Biochemist: The target is Hydrolase family 17 protein from Musa troglodytarum, possibly one domain of it, and the binder is an antibody Fv.
Target sequence: MDFFSKIGSPFYINAYPFLAYKSDPDHIDNNYALFRSNAGIHDAKTGLHYDNMFDAQIDAVYAALEATGYGKMEVRVSETGWASGGDENQAGATVQNARTYNFNLRKRLFKKKGTPRRHDGQRWWSRLIFCFV
Starting heavy and light chains: VH: QVQLVQSGAEVKKPGSSVKVSCKASGGSFSNLEISWVRQAPGQGLEWMGRIYPLLGIPNYAQKFQGRVTITADESTSTAYMELSSLRSEDTAVYYCASHNFLLAFGARGFDIWGQGTMVTVSS VL: DIQMTQSPSSLSASVGDRVTITCRASQGVSYYLAWYQQKPGKAPKLLIYDADSLKTGVPSRFSGSGSGTDFTFTISSLQPEDIATYYCQQSKSTPLTFGGGTKVEIK

Folding the sequences together gives this model.
């Protein structure tokens, strides 16, 4: 089934701040990726402020959908998670970080708040959350 | 750090097709916007089209509409550009170029480029 | 399509000189403009995005300014390693379009 067959239904993504953090741990704030207190990132072009990477990833997809003519599609997250361990090359993959991520994500979802770009959008997510090695 | 590595140079006859690959490594392929830009010998840069691998949706410059096909294979982290009905004026270096759109606040513009693929169209 | 007119097409200057390149868009592109450097046989390299934002790691002698239709790229003190062709590029609308390029040489 191609993308055009899905017009009129939500677009589902896998959003993994862990994978973004692992890819560039020197330039990505661990607190931003883990929903912990941080200064946040201000997008001067839109005037929007992001206090976590999960919301920023969702809004990047909304921006890409708008750019390709599908700006009215709803975005939902089908997968997310944080690795609890693994190979020596997995920056940030600890049991503590995985627990922090999962706890803070669930707390944020219970607030039923959208993203900066979609305040009043879909607030509830059906989630498969991985804690993986 | 993401790197883009392209397939090797090709020599093609007029009327045939060429398919150039662009493999991403060192980061998440789904996070990229990937464009194809060509440069004829001694000439400037010309954007051909783009794809968001996450969405699987290409956009093409009107000039190439009907002759170009841009695809992405997430399982191999590889984008492809296929140009059909080749003419001598299609002789150029073909670049893939991208940025990480899921970082939202990184550099806007093509901050990651492949090494280029020379395609020569001659009889 | 938005046409990008870049001038001059080439220039020659001495080490230490201030170099200015202009780029004009046929329609307003707001701040959606980038500047690239390309050395012979190499892929282009992004220097400036969003008209005036210097990419991390790019020397501070490079700068950009402008918005809308008129843009300027400046090298405050030309160095030997700055011999290259420079391109502007708009990203407001598809097709994304580049200027014709400015070849910079040392006298």
Residues are numbered sequentially along each chain. Take the first step, heavy-chain L55F. L55 sits in CDR-H2 against the target's F11, A64 and L65. Real talk, is this mutation bad news for binding?

Structural biologist: First, a caution: every structure and binding effect here is computed by a model that judges the interface, not measured, so whether any of these designs really binds is unknown. As for L55F, it's neutral news: predicted binding stays about the same, and L55 remains in the parent sequence. The modelled F55 keeps all three contacts and adds the target's F3 and V61. Probably one greasy side chain is simply replacing another on a greasy surface, with the extra reach bringing no clear benefit.

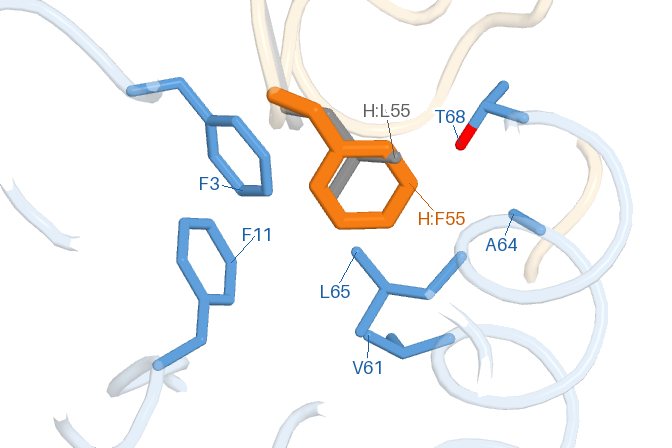
Heavy-chain L55F, with the old side chain in gray, the new one in orange and target residues including F3, F11, V61, A64 and L65 in blue. The close-ups each come from a single predicted structure, whose polar contacts are dashed; a bond that most other predictions lack is treated as absent in the text.

Biochemist: Next, heavy-chain F105L with light-chain K55H/K92Y. F105, in CDR-H3, lies against the target's I41, D43, Y50 and A56. K55 in CDR-L2 and K92 in CDR-L3 have no steady target contact. Does the combination strengthen or weaken the complex?

Structural biologist: It does neither, by prediction, so the parent sequence stands. L105 still touches Y50 and A56 and picks up A60, but loses I41 and D43. H55 and Y92 remain without steady contacts. Leucine is still hydrophobic, which may be why the smaller side chain is tolerated, though three mutations made together can also mask one another.

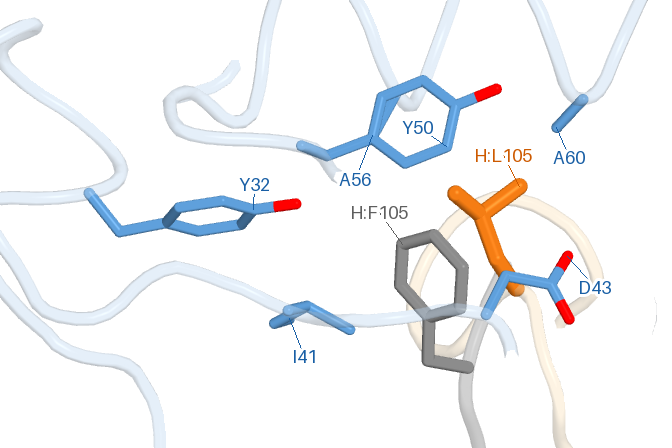
Heavy-chain F105L, shown with target residues I41, D43, Y50, A56 and A60.

Biochemist: Now heavy-chain L103Y/A107P with light-chain K92Y. L103, in CDR-H3, touches the target's A20. A107, also in CDR-H3, and K92 have no steady contact. Does this leave binding unchanged?

Structural biologist: No, predicted binding goes up, and all three mutations enter the parent sequence. Y103 reaches L19 as well as A20. Y92 now lies against the target's K45, and its backbone hydrogen-bonds to that residue. Light-chain Y32 gains a hydrogen bond to D43, while heavy-chain L54 loses V61. P107 makes no steady contact. The larger aromatic surface of Y103 plausibly helps, but this step can't divide the credit.

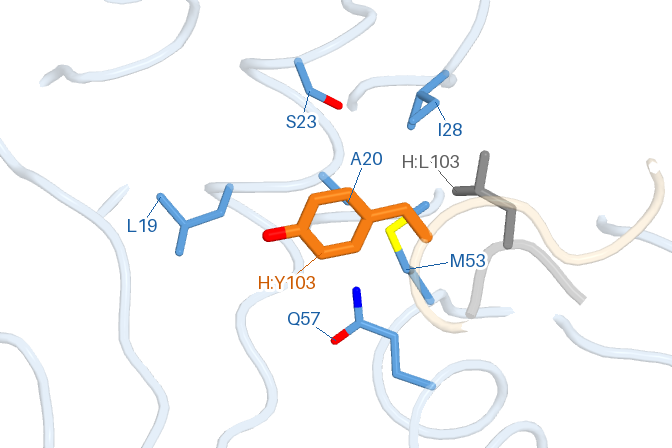
Heavy-chain L103Y, shown with target residues including L19, A20 and Q57.

Biochemist: On that new parent, consider heavy-chain I57E/N59T/F105V. In CDR-H2, I57 sits on the target's F3, T68 and Y70, and N59 grazes A67 and T68. F105 touches I41, D43 and Y50. What would you expect this to do to the strength of binding, if anything?

Structural biologist: Probably weaken it, so the parent sequence is kept. E57 loses F3 and meets M1 instead, while keeping T68 and Y70. T59 grazes the same residues as before, and V105 keeps all three of its contacts. Heavy-chain Y52 also loses T68, although the backbone of L102 gains a hydrogen bond to Q57. A charged side chain in place of a greasy one beside F3 is a likely cost, but the step doesn't isolate it.

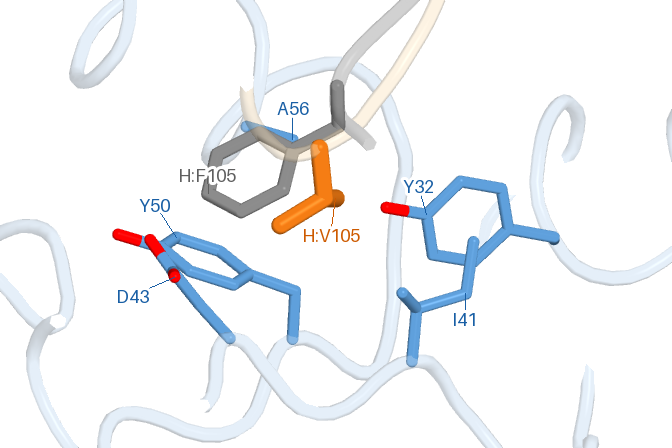
Heavy-chain F105V, shown with target residues I41, D43, Y50 and A56.

Biochemist: Then light-chain Y32A, in CDR-L1. The Y32 side chain hydrogen-bonds to the target's D43 and to the backbone of K45, and it also lies against K45. Does the variant enhance binding to the target?

Structural biologist: Yes, it is predicted to enhance binding, and A32 joins the parent sequence. A32 itself only brushes A44, so the direct contacts shrink. Around it, though, heavy-chain P107 now meets K45, the light-chain S30 side chain hydrogen-bonds to the backbone of A44, and light-chain D50 touches A44. Perhaps the smaller side chain makes room for these neighbours.

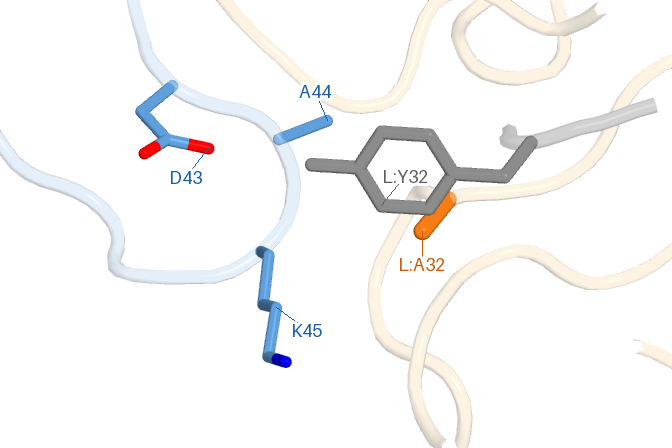
Light-chain Y32A, shown with target residues D43, A44 and K45.

Biochemist: Heavy-chain L102G/F105E/P107I changes three CDR-H3 positions. L102 touches the target's Q57, F105 covers I41, D43, Y50, D59 and A60, and P107 meets K45. What happens to binding?

Structural biologist: It likely goes down, and by a large margin, so the parent sequence stays. The model can't place this variant reliably, so there are no new contacts to interpret. One plausible problem is E105, which would put a negative charge near the target's D43 and D59. The effects of G102 and I107 can't be separated from it.

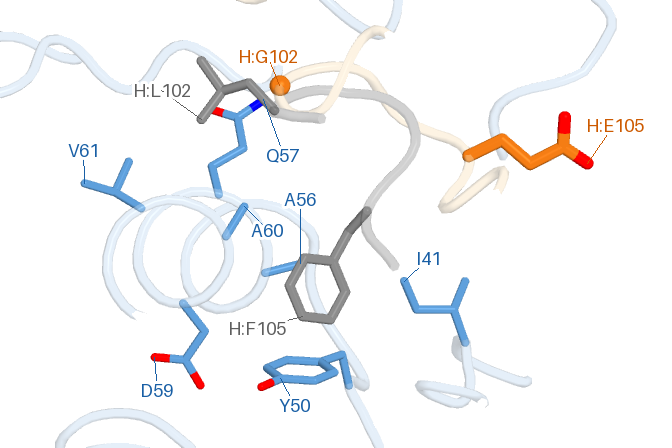
Heavy-chain F105E and L102G, with the variant laid onto the earlier design's pose, near target residues I41, Y50, Q57, D59 and A60.

Biochemist: Light-chain S30P is a single mutation in CDR-L1. The S30 side chain hydrogen-bonds to the backbone of the target's A44. Real talk, is losing that serine bad news?

Structural biologist: No, it's neutral news: predicted binding is about the same, and S30 stays in the parent sequence for now. P30 can't replace the side-chain hydrogen bond and makes only slight contact with A44 and K45. The inference is that this hydrogen bond contributes little overall.

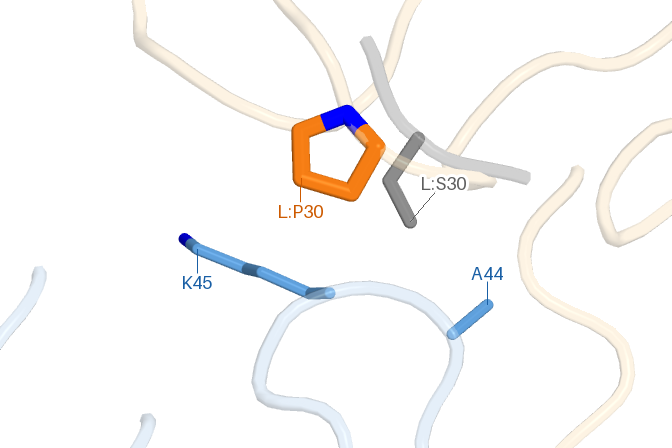
Light-chain S30P, shown with target residues A44 and K45.

Biochemist: Take heavy-chain Y103L/P107A with light-chain A32Y, which restores earlier residues at all three positions. Y103 touches the target's L19 and A20, P107 meets K45, and A32 brushes A44. Does this strengthen or weaken the complex?

Structural biologist: It weakens it, with a large predicted loss, so the parent sequence is unchanged. L103 keeps A20 but loses L19, and A107 has no steady contact. Y32 regains its hydrogen bond to D43, bonds to the backbone of A44 and touches K45, while S30 and D50 lose their contacts with A44. Less aromatic surface at 103 may contribute, but three mutations are mixed here.

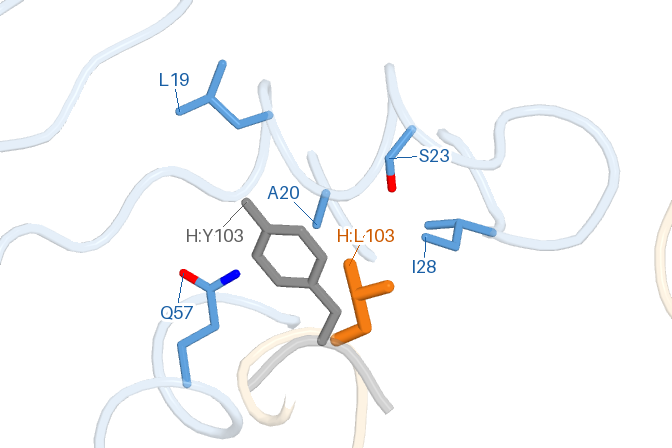
Heavy-chain Y103L as part of this combination, shown with target residues including L19, A20 and Q57.

Biochemist: Heavy-chain L55F/I57R comes with light-chain Y92K. L55 touches the target's F3, F11, A64 and L65. I57 touches F3, T68 and Y70. Y92 lies on K45, with a backbone hydrogen bond to it. Does this leave binding unchanged?

Structural biologist: No, predicted binding goes down sharply, and the parent sequence holds. F55 loses F3. R57 also loses F3, though its side chain hydrogen-bonds to Y70 and to the backbone of T68. K92 hydrogen-bonds through its side chain to the backbone of K45. Heavy-chain R108 even gains a salt bridge with D43, while P107 loses K45. Putting positive K92 beside positive K45 is one plausible penalty, and charged R57 near F3 is another.

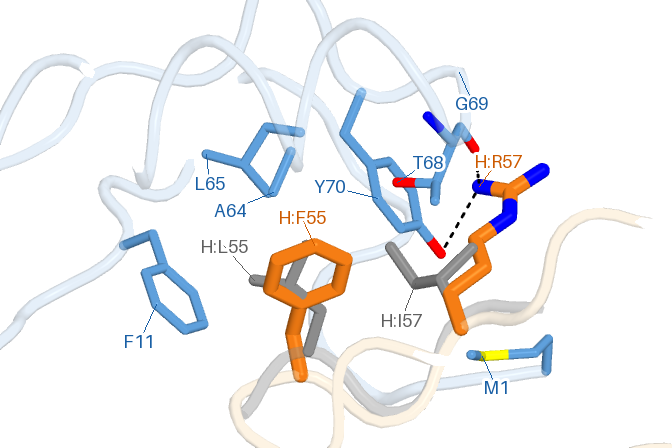
Heavy-chain L55F and I57R, shown with target residues including F11, A64, L65, T68 and Y70.

Biochemist: Now heavy-chain Y103L by itself, with Y103 again against the target's L19 and A20. What would you expect it to do to the strength of binding, if anything?

Structural biologist: Probably weaken it, and by a lot, so Y103 stays in the parent sequence. L103 keeps A20 but loses L19. Farther away, light-chain T56 loses H27 and light-chain Y92 no longer lies against K45. With only one mutation, the predicted loss belongs to this position, and the missing aromatic surface is a reasonable explanation.

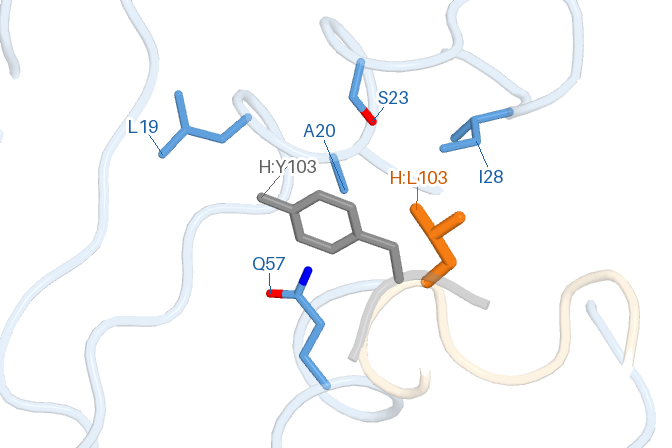
Heavy-chain Y103L as a single mutation, shown with target residues including L19, A20 and Q57.

Biochemist: Heavy-chain L54Y is in CDR-H2, where L54 touches the target's F11. Does the tyrosine variant enhance binding?

Structural biologist: No, it is predicted to reduce binding, so L54 is kept. Yet Y54 still touches F11, adds I13, and hydrogen-bonds through its side chain to the backbone of N14. Heavy-chain N59 loses a hydrogen bond to the backbone of A67. The contacts don't convincingly explain the result.

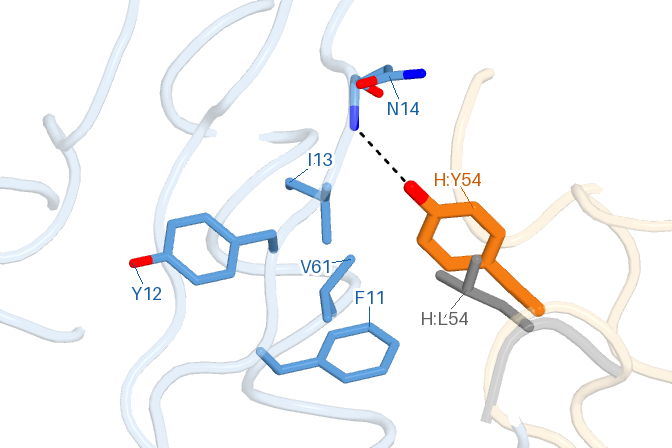
Heavy-chain L54Y, shown with target residues including F11, I13 and N14.

Biochemist: Next are heavy-chain L55P/F105T and light-chain A32L. L55 touches the target's F3, F11, A64 and L65. F105 covers I41, D43, Y50, D59 and A60, and A32 brushes A44. What happens to binding?

Structural biologist: It likely goes down, again by a large margin, and the parent sequence stays. No reliable placement emerges, so the new contacts are unknown. Swapping F105 for small, polar threonine probably sacrifices hydrophobic contact, but P55 and L32 could be equally responsible.

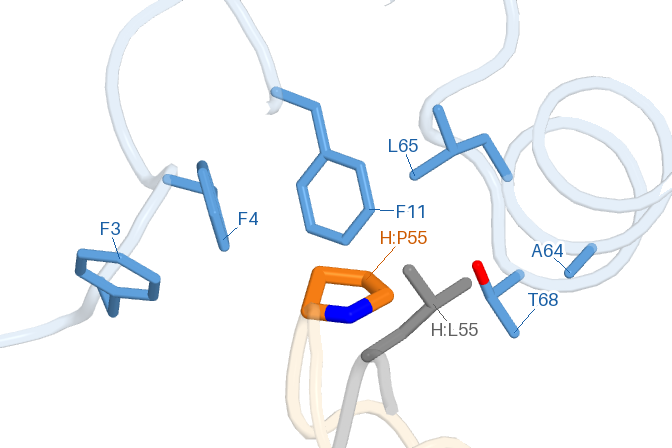
Heavy-chain L55P, shown with target residues including F3, F11, A64 and L65.

Biochemist: Heavy-chain L55R tests that CDR-H2 position alone, against the same F3, F11, A64 and L65. Real talk, is it bad news for binding?

Structural biologist: Yes, predicted binding suffers badly, and L55 remains. The model again gives no dependable placement, so new contacts can't be described. The likely reason is simple: arginine brings a positive charge to a greasy patch, whereas phenylalanine, which is also greasy, was tolerated there alone.

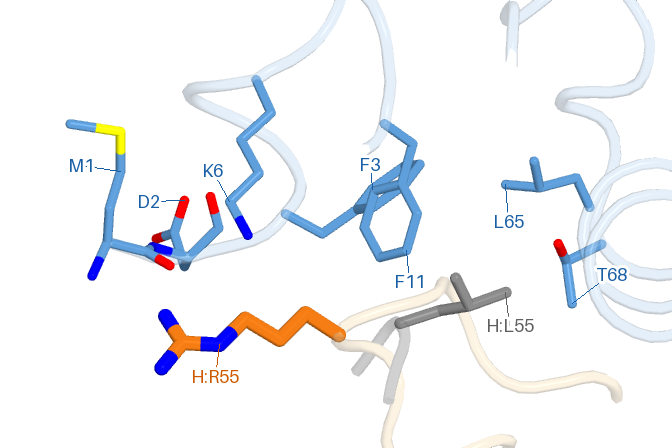
Heavy-chain L55R, with the variant laid onto the earlier design's pose, near target residues including F3, F11 and L65.

Biochemist: Consider heavy-chain F105I with light-chain S30P/T94S. F105 touches the target's I41, D43, Y50, D59 and A60. The S30 side chain hydrogen-bonds to the backbone of A44, and T94, in CDR-L3, has no steady contact. Does this strengthen or weaken the complex?

Structural biologist: It strengthens it, by prediction, and all three mutations enter the parent sequence. I105 keeps I41, D43 and Y50 but gives up D59 and A60. P30 only skims A44 and K45, and S94 remains without steady contact. Heavy-chain Y103 trades L19 for Q57, and light-chain A32 gains K45. Heavy-chain F101 loses V61, and N59 loses its bond to A67. S30P alone was neutral, so F105I, perhaps through a more compact greasy fit, is a candidate for the gain, but T94S or the combination can't be excluded.

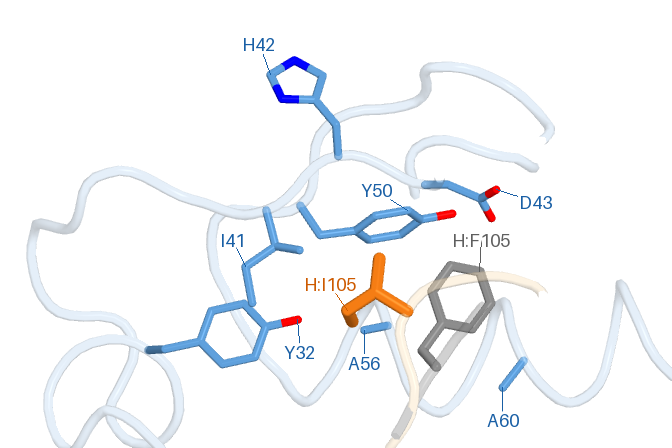
Heavy-chain F105I, shown with target residues including I41, D43, Y50 and A60.

Biochemist: From that parent, take heavy-chain Y52Q/L55Y with light-chain D50M. Y52, in CDR-H2, touches the target's A64 and T68. L55 touches F11, A64 and L65, and D50, in CDR-L2, touches A44. Does this leave binding unchanged?

Structural biologist: No, predicted binding goes down by a large margin, so the parent sequence stands. The variant has no trustworthy placement. Q52 loses an aromatic ring and Y55 adds a polar hydroxyl at a greasy site, and either might hurt, but the three effects can't be separated.

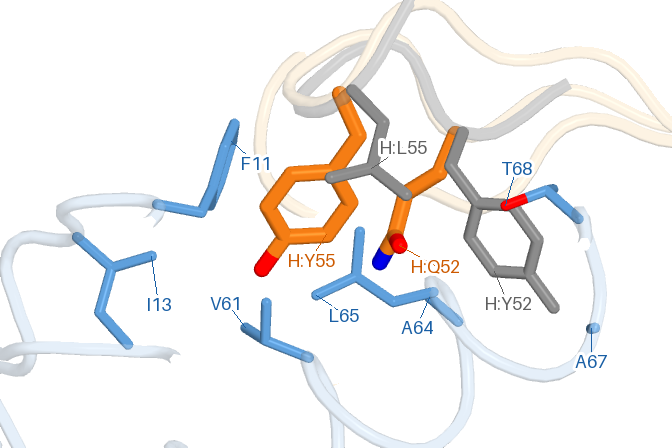
Heavy-chain L55Y and Y52Q, with the variant laid onto the earlier design's pose, near target residues including F11, A64, L65 and T68.

Biochemist: Heavy-chain H99Y is in CDR-H3, but H99 has no steady target contact. What would you expect it to do, if anything?

Structural biologist: Probably nothing: predicted binding is about the same, and H99 stays. Y99 has no steady target contact either, which fits the neutral result.

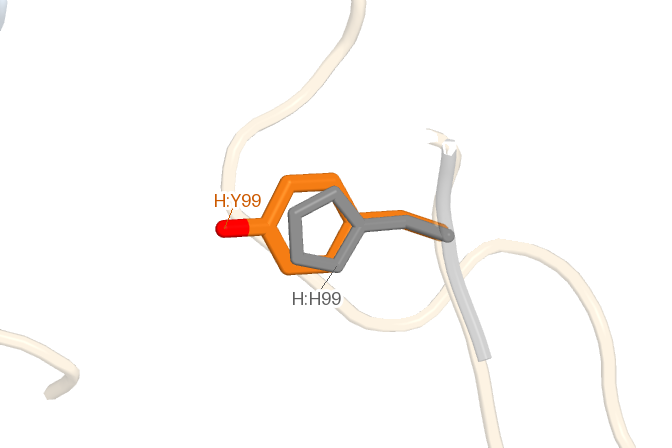
Heavy-chain H99Y, with no target residue close enough to be drawn.

Biochemist: Then heavy-chain I57L/F101W with light-chain A32Y. I57 touches the target's F3, T68 and Y70. F101, in CDR-H3, touches A60 and A64, and A32 touches K45. Does this variant enhance binding?

Structural biologist: No, it is predicted to reduce binding greatly, and the parent sequence is retained. L57 keeps its contacts, W101 adds V61, and Y32 hydrogen-bonds to D43 and to the backbones of A44 and K45. Meanwhile, heavy-chain L102 and Y103 lose Q57, and I105 loses D43. The bulkier side chains at 101 and 32 may disturb their neighbours, but the step doesn't show which mutation matters.

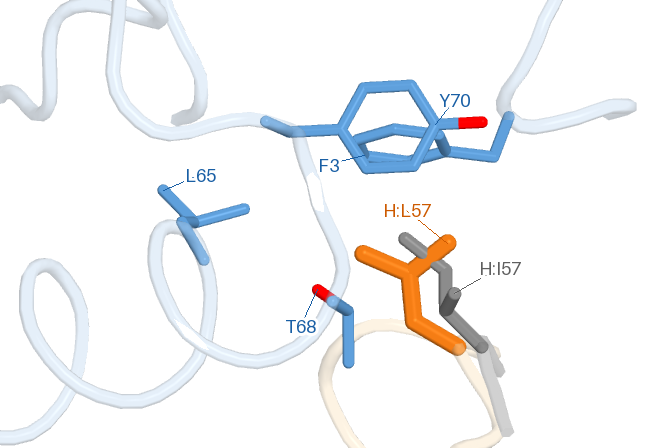
Heavy-chain I57L, shown with target residues F3, L65, T68 and Y70.

Biochemist: So which sequence is best overall, and what does this target want from a binder?

Structural biologist: The best is the last parent sequence, predicted to bind far better than the start. It carries heavy-chain L103Y/F105I/A107P and light-chain S30P/Y32A/K92Y/T94S.
Final heavy and light chains: VH: QVQLVQSGAEVKKPGSSVKVSCKASGGSFSNLEISWVRQAPGQGLEWMGRIYPLLGIPNYAQKFQGRVTITADESTSTAYMELSSLRSEDTAVYYCASHNFLYAIGPRGFDIWGQGTMVTVSS VL: DIQMTQSPSSLSASVGDRVTITCRASQGVPYALAWYQQKPGKAPKLLIYDADSLKTGVPSRFSGSGSGTDFTFTISSLQPEDIATYYCQQSYSSPLTFGGGTKVEIK

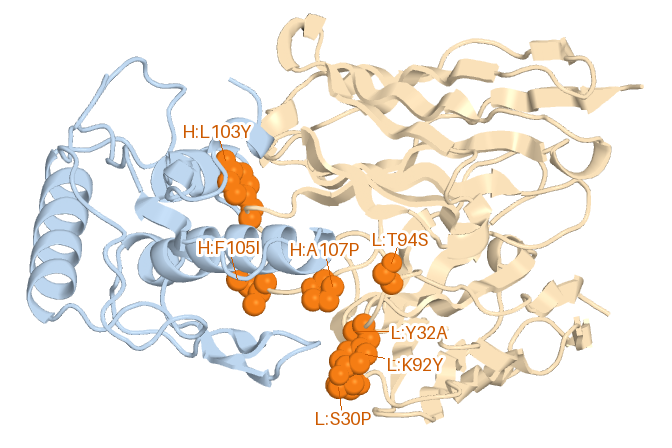
The whole final complex, with the target in pale blue, the binder in pale orange and the side chains that differ from the start as orange spheres.

Biochemist: And the lessons?

Structural biologist: In CDR-H2, the predictions favor greasy side chains at heavy-chain 55 and 57, facing the target's F3, F11, A64, L65 and Y70. At 55, leucine and phenylalanine are comparable when tested alone, while arginine is very damaging. At 57, keep isoleucine: glutamate, arginine and leucine all appear in losing combinations, though none is isolated. Leucine is also preferred over tyrosine at 54, despite tyrosine's extra contacts. Y52 is best kept, on weaker evidence.

In CDR-H3, tyrosine at 103 is the clearest requirement, since leucine alone costs much of the predicted binding. Position 105 suits a hydrophobic side chain facing I41 and Y50. Isoleucine is in the best design, while glutamate and threonine appear only in steep losses. F101 and L102 complete this surface, touching A60, A64 and Q57.

On the light chain, a small alanine at 32 is favored over tyrosine, and Y92 suits the region around K45. Position 30 tolerates proline.

Above all, avoid charge in the greasy CDR-H2 patch, and don't count contacts as proof of improvement: several variants gain some and are still predicted to bind worse.